# Binding a charge-rimmed helical surface on TsaE

A small hydrophobic patch surrounded by charged side chains poses an awkward problem: a binder has to cover the nonpolar surface while leaving the nearby polar groups with either water or a partner. This site on the tRNA threonylcarbamoyladenosine biosynthesis protein TsaE, from Paracoccaceae, was of that kind, with leucines and prolines bordered by arginines, glutamates and a lysine.

Target sequence: MSAAPFSRTVDLAGPEATDALAQLIEPLLRPGDVLLLDGPVGAGKSHFARALIRARHGAETEVPSPTFTLVQTYGADGDEIWHSDLYRLSQPDEIVELGLEDAFTTAIALVEWPDRLGSLTPEGALTLAFRSTRDGESRTVTLTGNAGWATRLKPLLETLP

Starting binder, an 81-residue minibinder with three helices: MSREEYEALPPEERAREHARRAIIARALIIRGWIRMAEELIEKIKRGEASEEDFEELELALEEISYNMKKLIKKIRAYRRM

This is the structural model for those sequences.
Amino acid sequence: MSAAPFSRTVDLAGPEATDALAQLIEPLLRPGDVLLLDGPVGAGKSHFARALIRARHGAETEVPSPTFTLVQTYGADGDEIWHSDLYRLSQPDEIVELGLEDAFTTAIALVEWPDRLGSLTPEGALTLAFRSTRDGESRTVTLTGNAGWATRLKPLLETLP
Amino acid sequence: MSREEYEALPPEERAREHARRAIIARALIIRGWIRMAEELIEKIKRGEASEEDFEELELALEEISYNMKKLIKKIRAYRRM
């Protein structure tokens, strides 16, 4: 009997809550994990990615937007994070040419605008769907993944209020 | 510390506070795995553990070990800030 797919919505009262969530998720990640960061402009995707990268590779890490380069990498062999923003992707072949598909099995991948992956979307990815609330200061994020993620995220759920 | 107080810190102090919070977060995750392992050990004591329970215990123990090593490294880096 396999566990059901996992889904959980988390309220993010402000940027500090987004930071806290990223800092709690980071210890649970390993090379080969893919986080799909979905949501509209301004919903908190880049803020989450930046906080996660800093949690793993150092609080002083400069994390420029990968808007023009499509991909930025952090860390060294065996402990890399690949941060990508696929909004400006011209064609799917670029995903392979940039090495992003290989990163799905060798690094931790944070992918903004993941619909652009199409058929290259990893089946075992964790999706974080960000939304803004009416007050404009708050966000929600819905975490969705397979049964393996349901098990791996149990410590996170114990820490959430 | 309020969000406004945090954002008003000089960059070096914000980095230090972020690192401090990351240490705390990893410790809380370790605590979560420890609690899960304790529950699974209680099942073993009662003779009620399934094969899936043993697999989850192994995972929890591997995660504790990995994250304790990372936490020690993060603490050492923090002390040098």

Both the structures and the binding effects were computed, and none was checked by experiment.

In the starting model, the binder's second helix laid Ile29 and Trp33 across the patch formed by target Leu24, Pro27, Leu28, Pro155 and Leu156. The third helix made mostly polar contacts along the rim, and the first reached toward target Pro15 and Glu16. Each change was made on the working design, meaning the best one up to that point.

## The first helix and the periphery

The first design carried R3Y, in helix 1, and computed binding went up sharply. Binder Arg3 had rested on target Pro15 and Glu16, with a backbone hydrogen bond to Glu16 and a salt bridge to Glu137. The tyrosine instead lay against target Gly14, Pro15, His47 and Arg139 and hydrogen-bonded to Thr18. Binder Tyr6 also joined in, contacting target Pro15 and Glu16 and hydrogen-bonding to Asp19. A rigid ring with a polar tip probably seated this helix better than a flexible cation had. R3Y was carried forward.

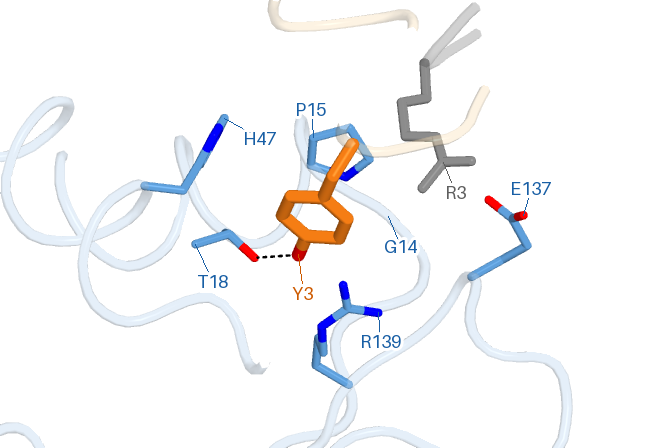
R3Y, with the old binder laid onto the new pose, showing the old side chain in gray, the new one in orange and target Gly14, Pro15, Thr18, His47, Glu137 and Arg139 in blue. In every panel, a dashed line is a polar contact in that particular model; only those that persist from model to model count as bonds in the text.

I64A, in helix 3, left computed binding about where it was. Neither isoleucine nor alanine made a lasting contact with the target, so shortening the side chain apparently took nothing from the interface. The working design kept Ile64.

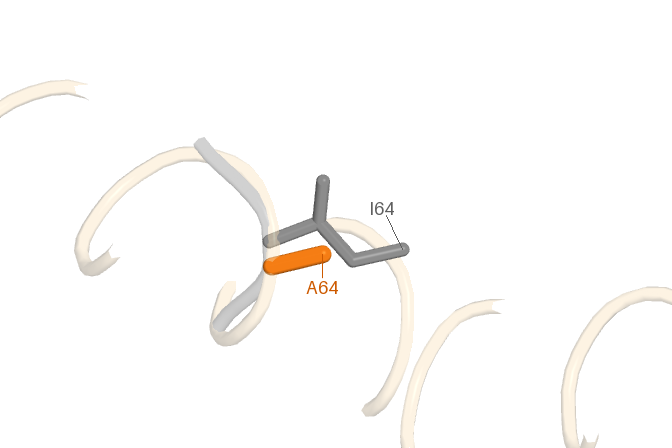
I64A, with no target residue near enough to be drawn.

With E7M, back in helix 1, computed binding again held level. Binder Glu7 had formed a hydrogen bond to target His47 and a salt bridge to Arg50, whereas methionine found no steady partner. Binder Tyr3 traded target Gly14, Thr18 and Arg139 for Glu16, and binder His18 picked up target Ala59. The glutamate's interactions may have been worth little on balance, as is common where water competes for them. The change was not kept.

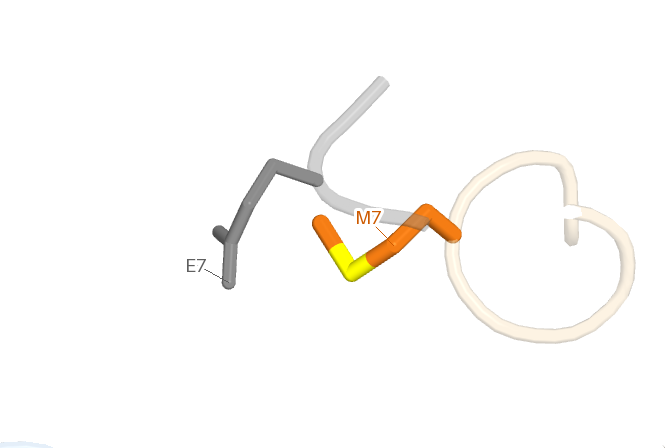
E7M, with the old binder laid onto the new pose and no target residue close enough to show.

## Around target Gln23 and Pro27

A25L, in helix 2, made no appreciable difference to computed binding. Binder Ala25 already touched target Gln23 and Leu24. Leucine kept both and reached Ala20, while binder Arg21 gained contacts with target Ala20 and Gln23, including a hydrogen bond to the latter. There seemed to be room for a larger side chain but no benefit in filling it, and Ala25 stayed.

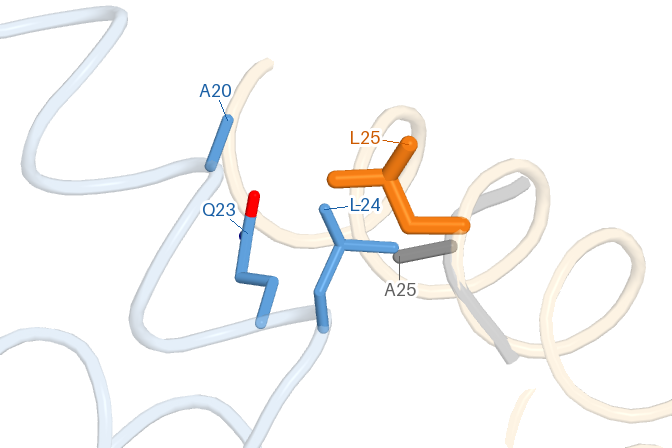
A25L beside target Ala20, Gln23 and Leu24.

The neighboring change R26M brought computed binding down. Binder Arg26 had paired with target Glu26 while lying against Pro27, and methionine preserved only the proline contact. On helix 3, binder Lys70 also lost its salt bridge to target Asp79, and binder Lys74 its hydrogen bond to the backbone of target Arg56. The likely cost was that several polar links along the rim disappeared with nothing to replace them. Arg26 was retained.

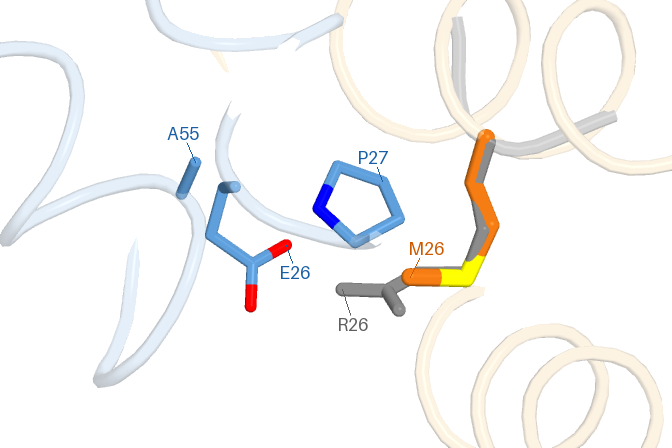
R26M with target Glu26, Pro27 and Ala55.

When N67F was introduced in helix 3, computed binding fell steeply. Binder Asn67 had hydrogen-bonded to the backbone of target Pro27. Phenylalanine, which cannot make that bond, pressed against Pro27 and Leu28, and the binder shifted on the target. Binder Arg14 gained a salt bridge to target Glu60 and binder His18 found new partners, but Tyr3 let go of target Gly14, Thr18 and Arg139. The ring's nonpolar contact apparently could not pay for a lost backbone bond and a displaced pose, and the change was dropped.

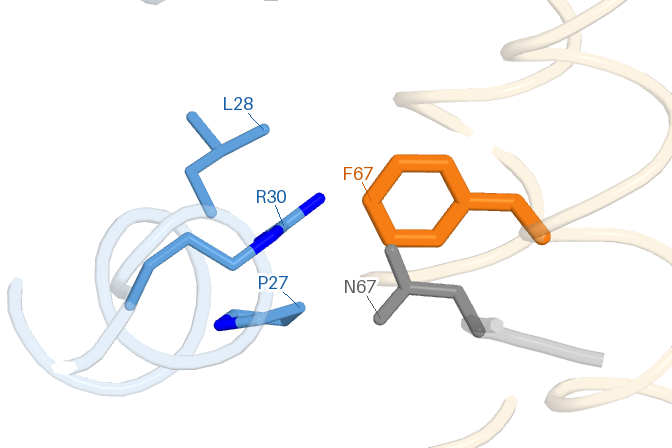
N67F near target Pro27, Leu28 and Arg30.

N67K, at the same position, also sent computed binding far down. This time the binder could not be placed reliably, so there were no new contacts to interpret. Lysine can donate a hydrogen bond, but it is longer than asparagine and would bring a positive charge near target Arg30. Together, the two variants suggested that the backbone of target Pro27 was best served by a short, neutral donor. Asn67 remained.

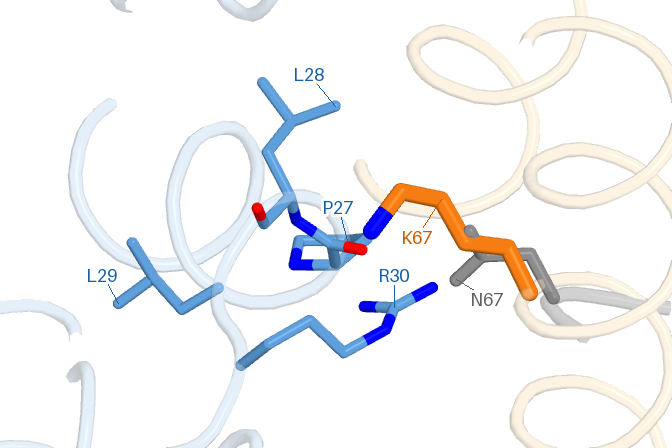
N67K laid onto the earlier design's pose, with target Pro27, Leu28, Leu29 and Arg30.

The next design combined H18K, R26T and I29M, all in helix 2, and computed binding dropped heavily. Binder His18 had hydrogen-bonded to target Gln23 and the backbone of Ala51 while leaning on Arg54 and Ala55. Binder Arg26 had held target Glu26, and binder Ile29 had filled the middle of the hydrophobic patch. The variant gave no trustworthy pose. Disturbing three sites along one helix may have unseated it, but no single change could be blamed, and none was kept.

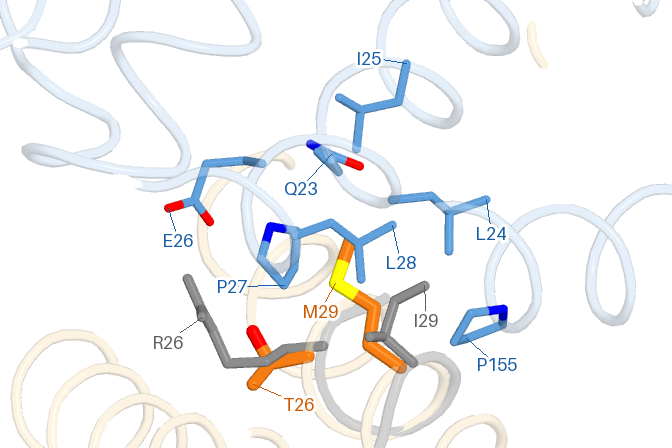
I29M and R26T laid onto the earlier design's pose, with target Gln23 through Leu28 and Pro155.

On its own, R26T left computed binding essentially unchanged. Like methionine, threonine kept the contact with target Pro27 and gave up the salt bridge to Glu26. Here, however, binder Lys74 left the backbone of target Ala55 and Arg56 and paired with Glu26 itself, while binder Ala22 switched from target Gln23 to Ala55. That substitute salt bridge may explain why threonine was tolerated when methionine was not. The result also pointed to H18K, I29M or the combination as the source of the preceding loss. The working design still carried Arg26.

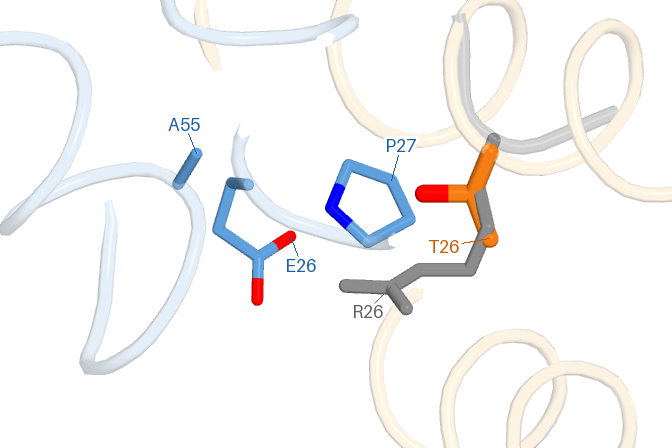
R26T with target Glu26, Pro27 and Ala55.

P11K, A22V and A27S were made together in helix 2, and computed binding went up. Binder Pro11 had lacked a steady partner, whereas lysine lay against target Glu60, a complementary charge, though no salt bridge was seen. Binder Ala22 had touched only target Gln23, and valine spanned Gln23 and Ala55. Binder position 27 made no lasting contact as either residue.

Elsewhere, binder His18 gained target Ala59, binder Leu28 gained target Leu24, and binder Tyr3 exchanged target Gly14, Thr18 and Arg139 for Glu16. Closer packing along helix 2 was a plausible cause, although the individual contributions could not be separated. All three changes joined R3Y in the working design.

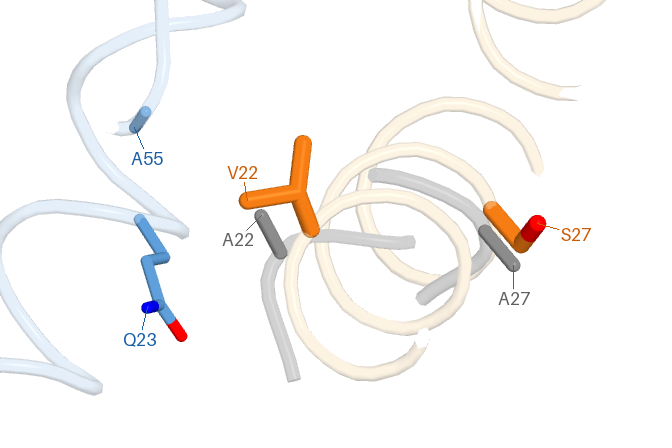
A22V and A27S, with target Gln23 and Ala55.

## The hydrophobic patch and its borders

Computed binding went down with W33Y, in helix 2. Binder Trp33 had covered target Leu28, Arg152 and Pro155. Tyrosine kept the leucine and proline but replaced the packing against Arg152 with a hydrogen bond to its backbone. One reading was that the hydroxyl cost more to strip of water at this largely nonpolar spot than its new bond returned. Tryptophan stayed.

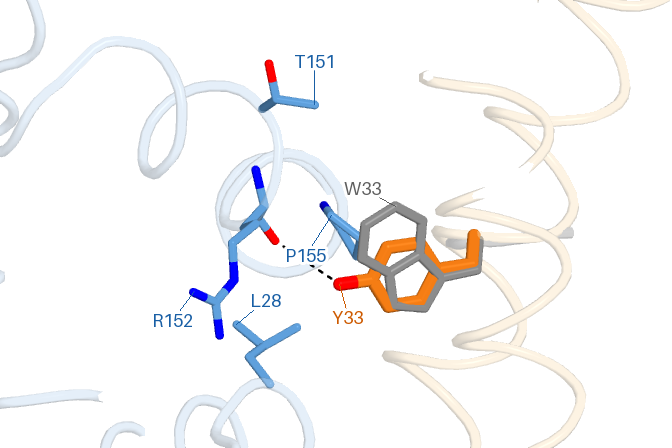
W33Y among target Leu28, Thr151, Arg152 and Pro155.

V22I produced no real movement in computed binding. Isoleucine touched the same target residues as valine, Gln23 and Ala55, so its extra carbon found no new partner. On helix 3, binder Asn67 and Lys74 lost their hydrogen bonds to the backbones of target Pro27 and Ala55, respectively, while binder Lys70 no longer sat close to the like charge of target Arg56. These effects may have offset one another. They also suggested that the earlier losses at binder position 67 involved more than one missing bond. Val22 was kept.

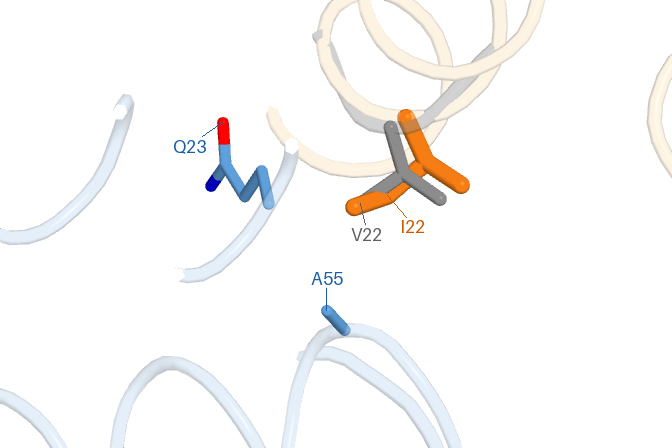
V22I against target Gln23 and Ala55.

R35G, farther along helix 2, lowered computed binding by a wide margin. Binder Arg35 had only grazed target Glu158, and glycine made no steady contact, so the direct interaction hardly explained the loss. Binder Trp33 came away from target Arg152 and binder Glu56 from target Thr151, while Tyr3 returned to its earlier partners. Glycine favors helices poorly and may have loosened the segment that presented the central hydrophobic residues. The change was discarded.

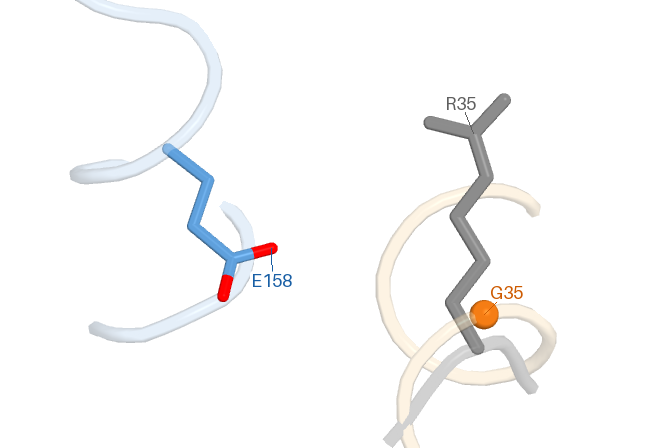
R35G near target Glu158.

A design with R26T and I29L in helix 2 and E63D in helix 3 took computed binding down. Binder Thr26 only brushed target Glu26 and Pro27, without arginine's salt bridge. Binder Leu29 kept most of isoleucine's partners but missed target Pro155, and binder Asp63 preserved the salt bridge to target Arg30. Binder Leu28 and Trp33 also lost target Leu24 and Arg152, respectively. Leucine's different branching may have fitted the patch less well, but I29L was never isolated, and R26T had been neutral only in an earlier working design. None of the three was adopted.

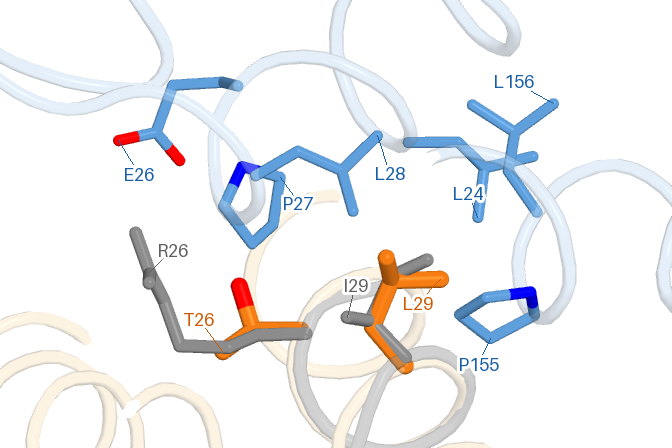
I29L and R26T with target Leu24, Glu26, Pro27, Leu28, Pro155 and Leu156.

After W33F, computed binding stayed about the same. Phenylalanine covered target Leu28 and Pro155 without reaching Arg152, and binder Met36 lost touch with target Lys154. Since this smaller ring was tolerated, tyrosine's penalty more likely came from its hydroxyl than from its size. The working design retained Trp33.

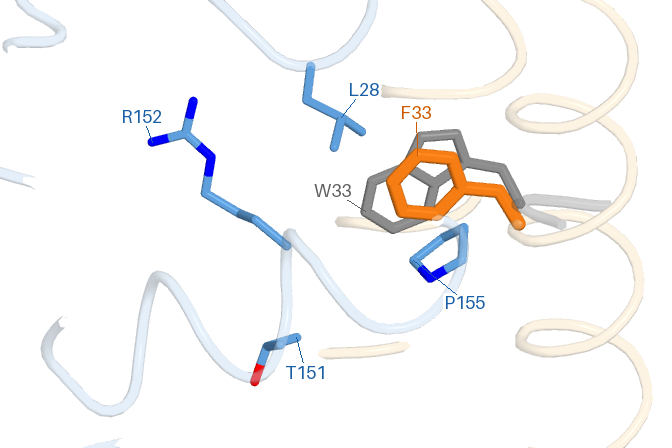
W33F among target Leu28, Thr151, Arg152 and Pro155.

## The charged rim

L59M, Y66K and K74R were combined in helix 3, and computed binding went down sharply. Binder position 59 was marginal either way, with leucine skimming target Thr151 and Arg152 and methionine only Thr151. Binder Tyr66 had lain against target Arg30, but lysine made no steady contact. Binder Arg74 kept the bond to the backbone of target Ala55 and lost the one to Arg56.

The losses extended to the links from binder Trp33 to target Arg152, binder Glu56 to target Lys154, and binder Asn67 to target Pro27. Swapping a ring for a cation beside target Arg30 was a reasonable suspect, though this design could not single it out. All three changes were set aside.

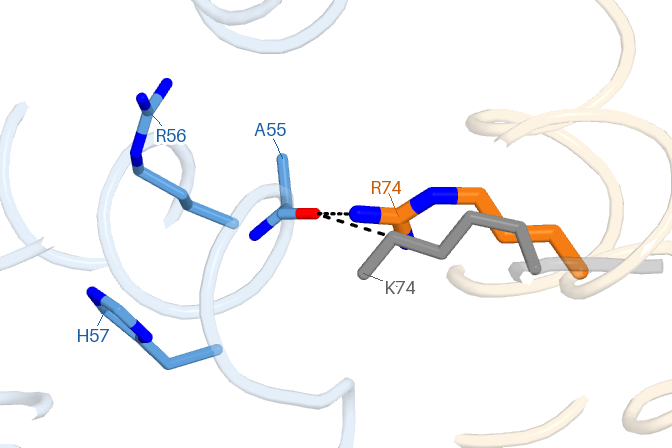
K74R beside target Ala55, Arg56 and His57.

With K11F, at the start of helix 2, computed binding declined. Binder Lys11 had contacted only target Glu60, whereas phenylalanine spread across Arg54, Ala59 and Glu60. Binder Tyr3 again moved from target Glu16 to Gly14, Thr18 and Arg139, an arrangement seen with both gains and losses. The added contacts did not explain the result, but this polar loop may have preferred a positive charge to a hydrophobic ring. Lys11 stayed.

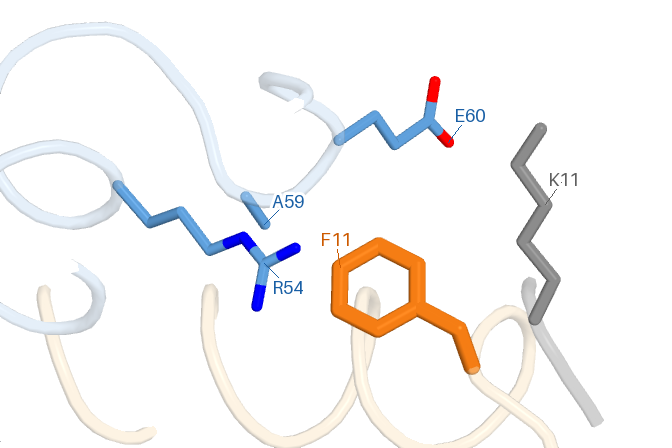
K11F, with the old binder laid onto the new pose, near target Arg54, Ala59 and Glu60.

## The interface as a whole

The best design overall carried R3Y, P11K, A22V and A27S. Its computed binding was far above that of the starting binder, and its interface was predicted with confidence.

Final sequence: MSYEEYEALPKEERAREHARRVIIARSLIIRGWIRMAEELIEKIKRGEASEEDFEELELALEEISYNMKKLIKKIRAYRRM

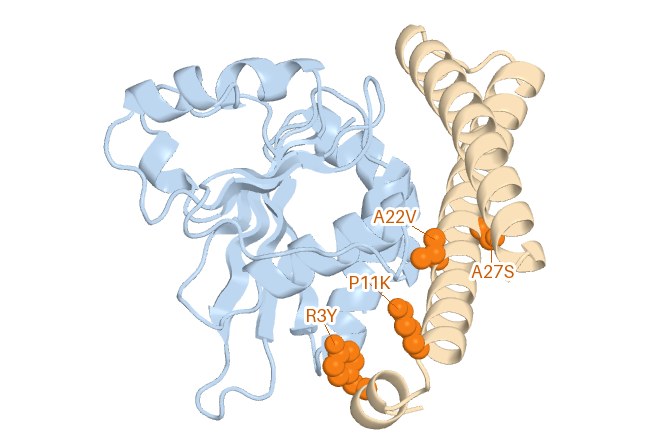
The whole final complex, with the target in pale blue, the binder in pale orange and the side chains that differ from the start as orange spheres.

The predictions favored a binder whose second helix presented nonpolar side chains to the leucine and proline patch, with Ile29 in the middle and tryptophan or phenylalanine at position 33. Tyrosine at binder position 3, against target Pro15, gave the clearest gain from a single change. Valine or isoleucine suited binder position 22, between target Gln23 and Ala55, and lysine was preferred to phenylalanine at binder position 11, near target Glu60.

Along the rim, the favored design matched polar groups. Binder Asn67 and Lys74 donated hydrogen bonds to the target backbone, binder Glu56 paired with target Lys154, and binder Glu63 and Tyr66 met target Arg30. Target Glu26 appeared to want a positive partner, which either Arg26 or Lys74 of the binder could supply.

The predictions argued against phenylalanine or lysine at binder position 67, glycine at 35, tyrosine at 33 and methionine at 26. They also counseled care with binder His18, Ile29 and Tyr66, which were altered only in combinations that lowered computed binding. Extra hydrophobic bulk at the edges, as at binder positions 11 and 25, made more contacts without improving predicted binding.